# Design review: a minibinder against an IS200/IS605 family transposase

## The starting design and its site

The target is an IS200/IS605 family transposase from Pseudomonadota, possibly a single domain of the protein.

Target sequence: MEDYKRGSHTVWDCKYHLVWTTKYRYQVLGGDVGLRCRALLREIAMSKEMIIYAGSINRDHVHMLIGIPPQLSVSRAVQYLKGKSSHKLLSEFRALKKRYWGQHLWARGYWVASSGNVTDDVWKEYIKNQTPPEPDDDFEVVSIGRTADRSGFEP

Starting design, a helical minibinder of 88 residues: MEKELEKFFSKKQAKKLAKLIKKAIKELAEENDEDLELFKEDIEDALEAFKKKKASNKEKIEALVDVLNMYGVEVDEEEEEEIEELEQ

A model of the two together, with the target as the first chain:
Amino acid sequence: MEDYKRGSHTVWDCKYHLVWTTKYRYQVLGGDVGLRCRALLREIAMSKEMIIYAGSINRDHVHMLIGIPPQLSVSRAVQYLKGKSSHKLLSEFRALKKRYWGQHLWARGYWVASSGNVTDDVWKEYIKNQTPPEPDDDFEVVSIGRTADRSGFEP
Amino acid sequence: MEKELEKFFSKKQAKKLAKLIKKAIKELAEENDEDLELFKEDIEDALEAFKKKKASNKEKIEALVDVLNMYGVEVDEEEEEEIEELEQ
């Protein structure tokens, strides 16, 4: 398994466009929840040697352009991203956990397309058209506001 | 596990769901202890919620199937419906 430190000596270009939604399409990912979600996904990606090139946290879905190392399947990568982020967000935001009544945050499934099957210009323009301009990287929270106490999961 | 599920589901449903949960535990234990712990916690959280809320049989099955899918045990709509039909 140590062979893929040698994979780090080889440029790999396994980029994927990933999209998934919140369960029930509740618009709960604004504000502090969205900011924390972005931080968690960055942490999870880093821990598994994935690279987030661009993306957005929308109120009810996540869009990402992400590099997944070739030894990690897309399905496994999504499992890490969705599973841990759901668990952590629900544990950290009581109002969110109450709204989902102990279930999980994300709807089943995900949309994926290999970036190699679409020109880079198309997916970059798609991402920019789905999200506001980013501050320092291409990973942002769309519609930042106060969610935990007011807006993202109204009763 | 099967006995705990019988508190919320028919005997046939509990047997089927327990088999799927056991499959998930086995696969996760082979790969990553951290994900195994998270899976167990998510299952326990769902069962705890069933005690507090009057969810329908269908809603409870959906909740457990959602966790299973998130952790890599794919249960499609057809299989989920089969589990729902075992209530009778």
């Amino acid at each position: 398994m140590e062979d893929y430190k040698r994979g780090s000596h080889t440029v790999w270009d396994c980029k994927y466009h990933l999209v998934w939604t919140t369960k029930y399409r509740y618009q709960v990912l604004g504000g502090d929840v969205g900011l924390r979600c972005r931080a968690l996904l960055r942490e999870i990606a880093m821990s598994k040697e994935m690279i987030i090139y661009a993306g957005s946290i929308n109120r009810d879905h996540v869009h990402m352009l992400i590099g997944i190392p070739p030894q990690l399947s897309v399905s496994r990568a999504v499992q890490y991203l969705k599973g841990k982020s759901s668990h952590k967000l629900l544990s950290e935001f009581r109002a969110l956990k109450k709204r989902y009544w102990g279930q999980h945050l994300w709807a089943r499934g995900y949309w994926v397309a290999s970036s190699g099957n679409v020109t880079d210009d198309v997916w970059k323009e798609y991402i920019k058209n789905q999200t506001p301009p980013e501050p320092d990287d291409d990973f942002e929270v769309v519609s930042i506001g106060r969610t935990a106490d007011r807006s993202g999961f109204e009763p | 596990m099967e006995k705990e599920l019988e508190k919320f589901f028919s005997k046939k449903q509990a047997k089927k769901l327990a088999k799927l949960i056991k499959k998930a535990i086995k696969e996760l234990a082979e790969e990553n202890d951290e994900d195994l712990e998270l899976f167990k916690e998510d299952i326990e959280d769902a069962l705890e919620a069933f005690k507090k809320k009057k969810a329908s049989n269908k809603e409870k099955i959906e909740a457990l199937v959602d966790v299973l899918n998130m952790y890599g045990v794919e249960v499609d709509e057809e299989e989920e419906e089969e589990i729902e039909e075992l209530e009778q």

All structures and binding outcomes here are computer predictions from a modelled interface, not measurements.

The binder lays an acidic face against a site rich in lysine and arginine. In the loop before helix 3, its Glu31 and Glu34 form salt bridges with target Arg76 and Lys84. Along helix 3, binder Leu38, Glu41 and Asp42 gather around target His87, while Asp45 pairs with target Lys97. Binder Ala49, Phe50, Lys53 and Ala55 lie against target Trp101.

On helix 4, binder Asp66 bridges target Lys23 and Arg108, and Met70 rests among target Lys82, Gly83, His104 and Trp106. Each trial mutates the incumbent, the best design so far, and is judged against it.

## The acidic loop and helices 3 and 4

Trial 1 combines Glu34Ala with Glu62Arg and is predicted to be strongly deleterious. Alanine cannot keep the loop's salt bridge to target Lys84. On helix 4, Glu62 only grazes target Lys23, Tyr24 and Arg108, but arginine would bring positive charge to that already basic patch. The variant has no reliable pose, so both explanations are inferences.

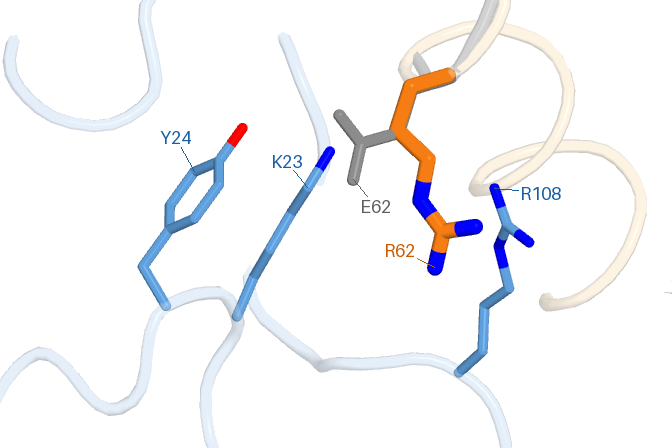
Glu62Arg is overlaid on the earlier pose near target Lys23, Tyr24 and Arg108, with the old side chain gray, the new one orange and target residues blue. In every panel, a dashed line is a polar contact in that particular model; the text counts only contacts that most of the models share.

In trial 2, Asp35Asn and Asp66Glu are also predicted to be strongly deleterious. Binder Asp35, on helix 3, lies against target Tyr80, while Asp66 supplements its salt bridges with a hydrogen bond to target His104. Glutamate keeps the charge but reaches farther, which may spoil that geometry. No dependable placement emerges, and neutralizing position 35 could also contribute.

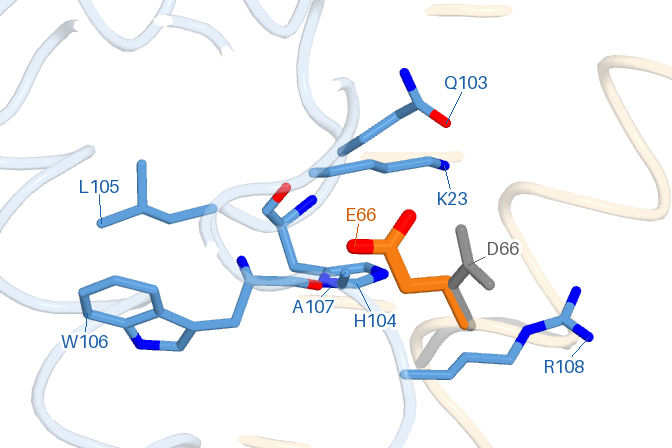
Asp66Glu is overlaid on the earlier pose among target Lys23, His104, Trp106 and Arg108.

Glu62Ile and Asn69Glu, both on helix 4, make trial 3, which is predicted to be deleterious. Isoleucine removes an acid near target Lys23, and glutamate replaces an amide that leans on target Arg108. An acid beside arginine looks attractive, but the model cannot settle on a complex, so the contacts leave this result unexplained.

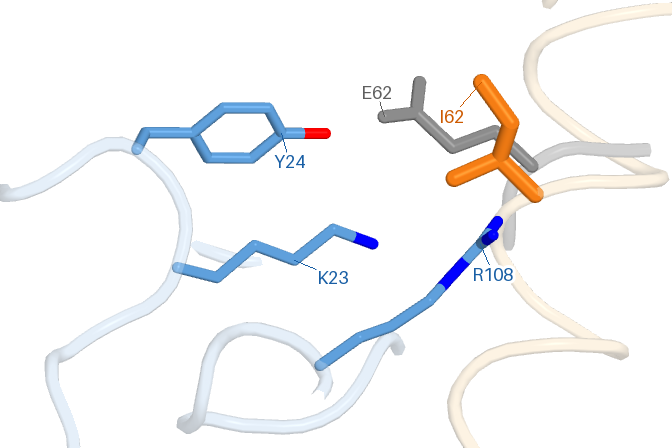
Glu62Ile is shown beside target Lys23, Tyr24 and Arg108.

For trial 4, Asp42Lys with Ala63Ser, the predicted effect is deleterious. In the incumbent, Asp42 hydrogen bonds to target His87, and Ala63 on helix 4 touches target Gln103. A charged lysine cannot accept a hydrogen bond as aspartate can, and probably suits the basic surface poorly. The variant's own contacts are uncertain.

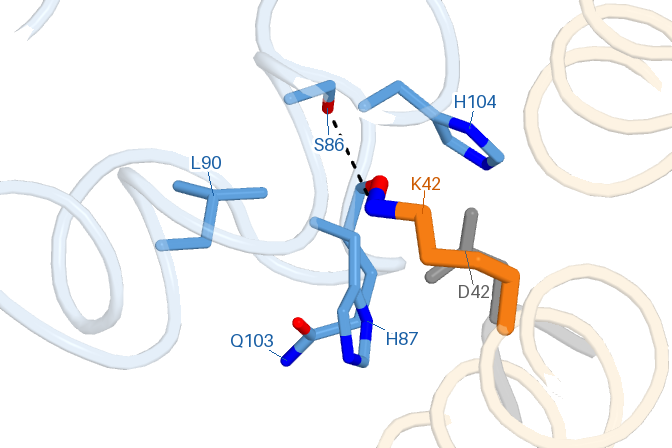
Asp42Lys is shown with target Ser86, His87, Leu90, Gln103 and His104.

Trial 5 introduces Asp35Ser and Leu38Tyr on helix 3 and is predicted to be strongly beneficial. Tyr38 keeps leucine's contacts with target Lys84 and His87 and extends to Lys88, plausibly because its ring offers a broad surface to the histidine and the lysines' aliphatic stems. Ser35 only brushes target Tyr80 and Lys84, while binder Glu31 now lies against that tyrosine and hydrogen bonds to it.

Binder Asp33 also gains a salt bridge to target Lys48, although Tyr71 loses its backbone hydrogen bond to target Gln79. Neither mutation can be credited alone, and both are carried forward in the new incumbent.

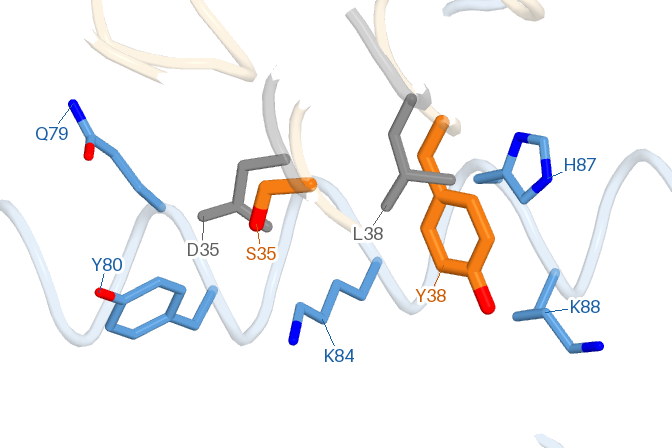
Leu38Tyr and Asp35Ser are shown with target Gln79, Tyr80, Lys84, His87 and Lys88.

## Around target Lys23, His104 and Arg108

Asp66Ser and Gly72Gln, in trial 6, are predicted to be strongly deleterious. Serine can hydrogen bond but lacks the charge that pairs Asp66 with target Lys23 and Arg108. Loop residue Gly72 has only marginal contact with target Gln79, though replacing a glycine can strain a turn. Without a trustworthy pose, either cause remains possible.

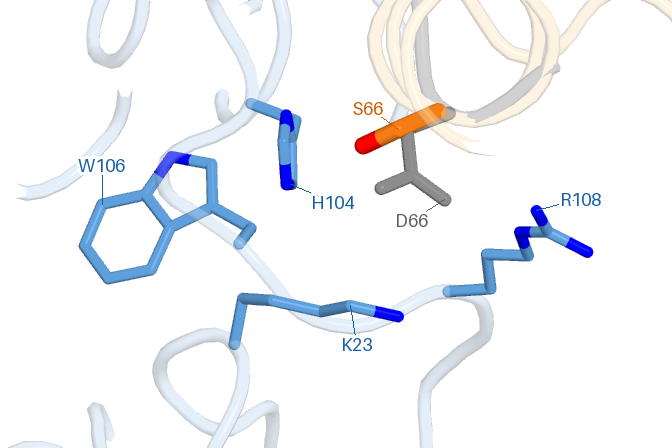
Asp66Ser is overlaid on the earlier pose beside target Lys23, His104, Trp106 and Arg108.

Trial 7 pairs Asp66Ser with Asp33Tyr, and the prediction is again strongly deleterious. Loop residue Asp33 bridges target Lys48 and Lys84 in the incumbent, so this variant withdraws acids from separate basic patches and cannot be placed with confidence. Suspicion falls on the recurring Asp66Ser, although neither trial isolates it.

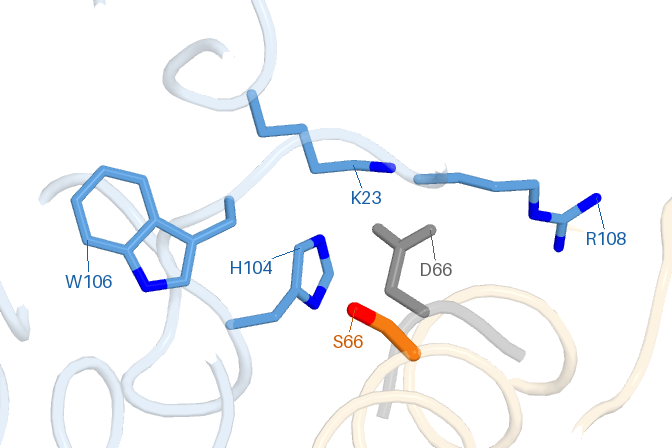
Asp66Ser is shown with target Lys23, His104, Trp106 and Arg108.

In trial 8, Ala63Thr with Glu80Gly is predicted to be deleterious. Ala63 sits against target Gly102 in this incumbent, whereas threonine only skims target His104. Glycine at position 80 gives up the salt bridge from helix 5 to target Arg108 and may loosen that helix. Binder Glu62 also loses a salt bridge to target Lys23, and Val67 its contact with target Gln103. Weaker charge pairing is a reasonable reading.

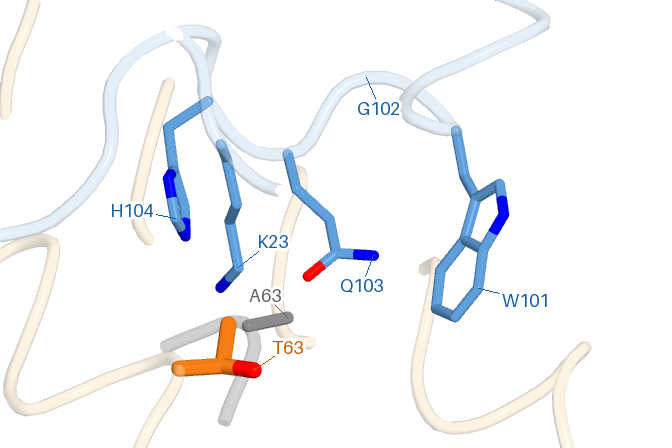
Ala63Thr is shown near target Lys23, Trp101, Gly102, Gln103 and His104.

A strongly deleterious effect is predicted for trial 9, Glu31Asp with Asp66Phe. The shorter acid at position 31 may struggle to reach target Arg76 and Tyr80. Phenylalanine puts an uncharged, bulky ring where a carboxylate links target Lys23 and Arg108. No credible pose is available to check either idea.

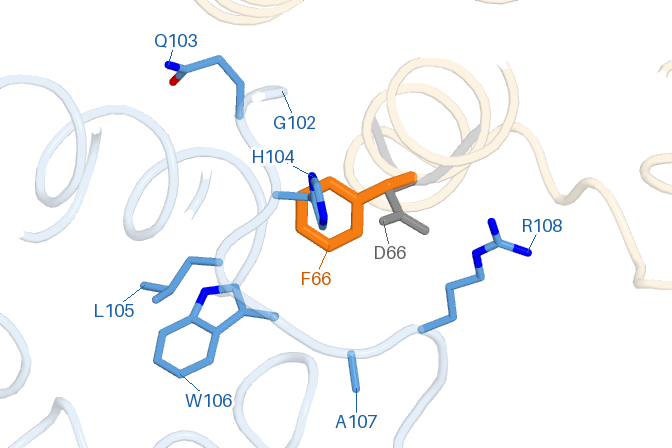
Asp66Phe is overlaid on the earlier pose along the target segment from Gly102 to Arg108.

## From target His87 to the Trp101 loop

Trial 10 makes Tyr38Asp and Met70Asp, a combination predicted to be deleterious. Asp38 touches and hydrogen bonds to target His87 but loses tyrosine's packing against Lys84 and Lys88. Asp70 likewise engages target His104 while abandoning methionine's contacts with Gly83, Ser86 and Trp106. Salt bridges from binder Asp33 to target Lys84 and from binder Glu62 to target Lys23 also disappear. Even on a basic target, extra acids apparently do not repay the lost packing.

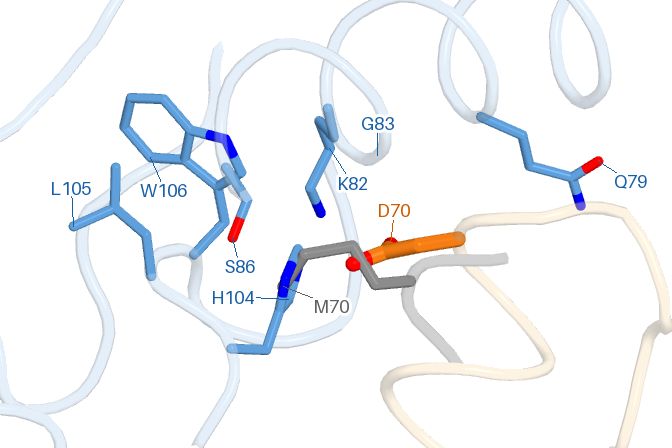
Met70Asp is shown among target Lys82, Gly83, Ser86, His104 and Trp106.

With Asp42Asn and Glu59Val, trial 11 is predicted to be strongly deleterious. In the incumbent, Asp42 hydrogen bonds to target His87 and touches target Gln103, while Glu59 on helix 4 rests on target Trp101. Asparagine keeps aspartate's shape without its charge, so this result and the earlier lysine suggest that the acid matters. Valine is a poorer helix former than glutamate, however, and the uncertain pose cannot distinguish these causes.

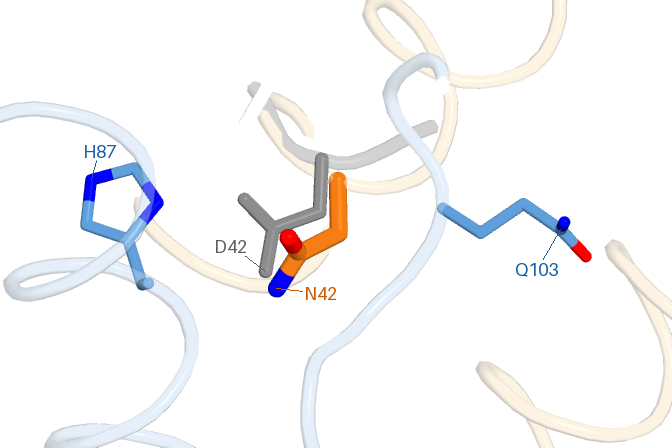
Asp42Asn is shown beside target His87 and Gln103.

Ala55Pro and Val67Gly together, in trial 12, are predicted to be strongly beneficial. Pro55 lies against target Trp101 as alanine does, and Gly67 on helix 4 gives up valine's contact with target Gln103 without a steady replacement. These contacts do not explain the gain. Proline may stiffen the loop between helices 3 and 4, or removing valine may let helix 4 settle closer. Both mutations pass into the new incumbent.

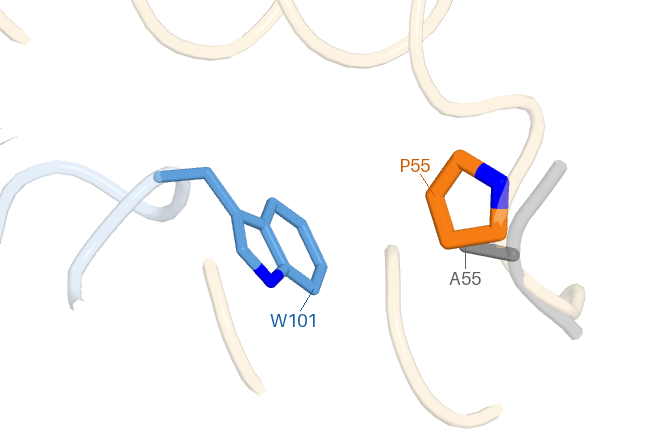
Ala55Pro is shown against target Trp101.

Trial 13 tests Glu27Lys with Tyr38Asn and is predicted to be strongly deleterious. Glu27 on helix 2 has no lasting target contact, but lysine there places a positive charge near target Arg76. Asn38 hydrogen bonds to target His87 yet no longer reaches Lys84 or Lys88. Binder Tyr71 also loses its hold on target Gly83. Repulsion and reduced packing may both contribute.

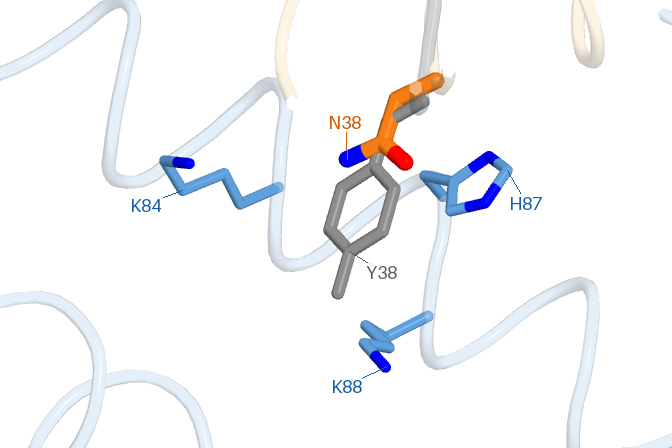
Tyr38Asn is shown with target Lys84, His87 and Lys88.

For Tyr38Phe and Pro55Leu in trial 14, the prediction is strongly deleterious too. Phe38 still meets target Lys84, His87 and Lys88, and Leu55 still meets target Trp101. The losses lie elsewhere: binder Asp45, Phe50 and Asp66 stop packing against target Gln103, Trp101 and His104, respectively. A larger, more flexible residue at position 55 might shift both helices, or the tyrosine hydroxyl may matter in a way the contacts do not reveal.

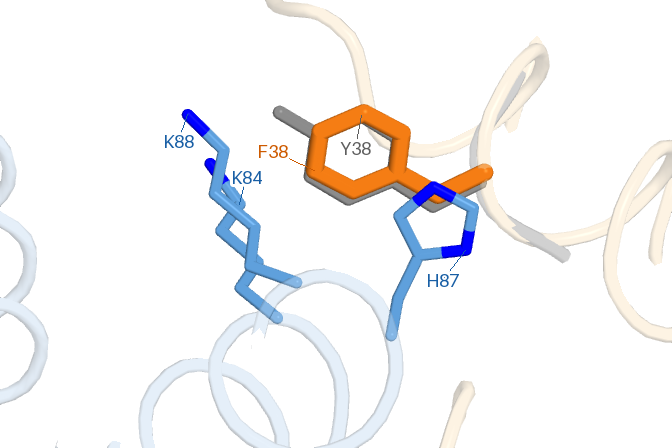
Tyr38Phe is shown beside target Lys84, His87 and Lys88.

Trial 15, Asp45Gln with Ala63Thr, is predicted to be about neutral, and the incumbent stays. Gln45 loses the salt bridge to target Lys97, keeping only faint contact there and at target Gly102. Thr63 touches target Gln103 instead of Gly102, and binder Gly67 gains a backbone hydrogen bond to target His104, so gains may offset losses. Threonine's tolerance here points toward Glu80Gly as the liability in trial 8, though the backgrounds differ.

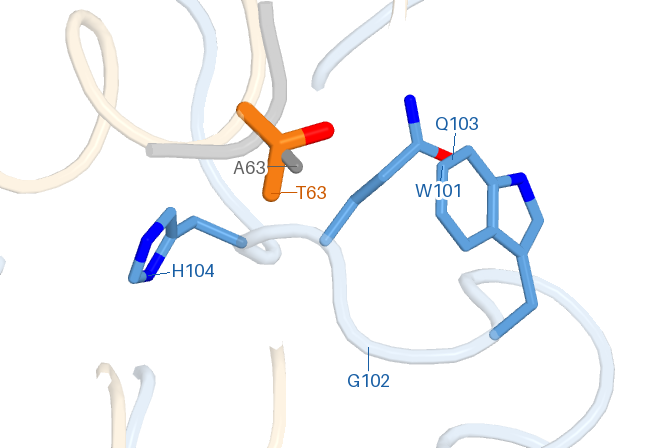
Ala63Thr is shown along target Trp101, Gly102, Gln103 and His104.

## The interface as a whole

The best design overall comes from trial 12. It carries Asp35Ser, Leu38Tyr, Ala55Pro and Val67Gly, has a confidently modelled interface, and is predicted to bind far better than the starting design.

Final sequence: MEKELEKFFSKKQAKKLAKLIKKAIKELAEENDESLEYFKEDIEDALEAFKKKKPSNKEKIEALVDGLNMYGVEVDEEEEEEIEELEQ

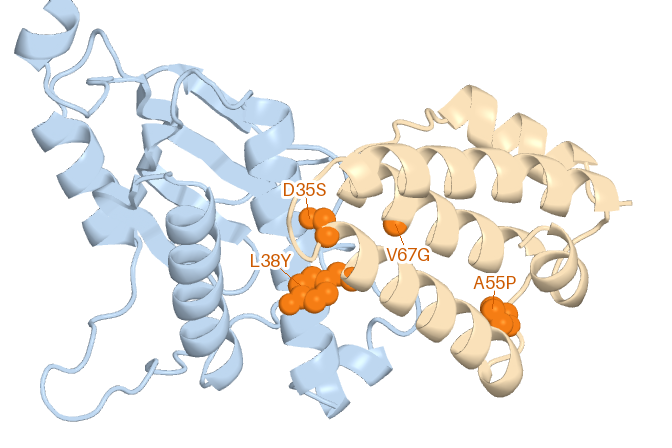
The final complex is shown with the target pale blue, the binder pale orange and the side chains that differ from the start as orange spheres.

The predictions favor a binder with well-placed acids. The most consistent case is Asp66, between target Lys23 and Arg108, since variants carrying glutamate, serine or phenylalanine there all fare much worse. They also favor keeping binder Asp42 at target His87, Glu80 at target Arg108, and Glu62 near target Lys23. In the loop, binder Glu31, Asp33 and Glu34 complement target Arg76, Lys48 and Lys84. The salt bridge from binder Asp45 looks more negotiable.

Among those charges, the predictions favor broad packing: tyrosine at binder position 38 across target Lys84, His87 and Lys88, and methionine at 70 against target His104 and Trp106. Serine at 35 is favored together with that tyrosine, and proline at 55, beside target Trp101, together with glycine at 67. They disfavor new positive charges facing the basic site, small polar residues at binder positions 38 and 70, and even conservative swaps at 38, 42 and 66. Because every trial changes two residues, each preference at a single position remains an inference.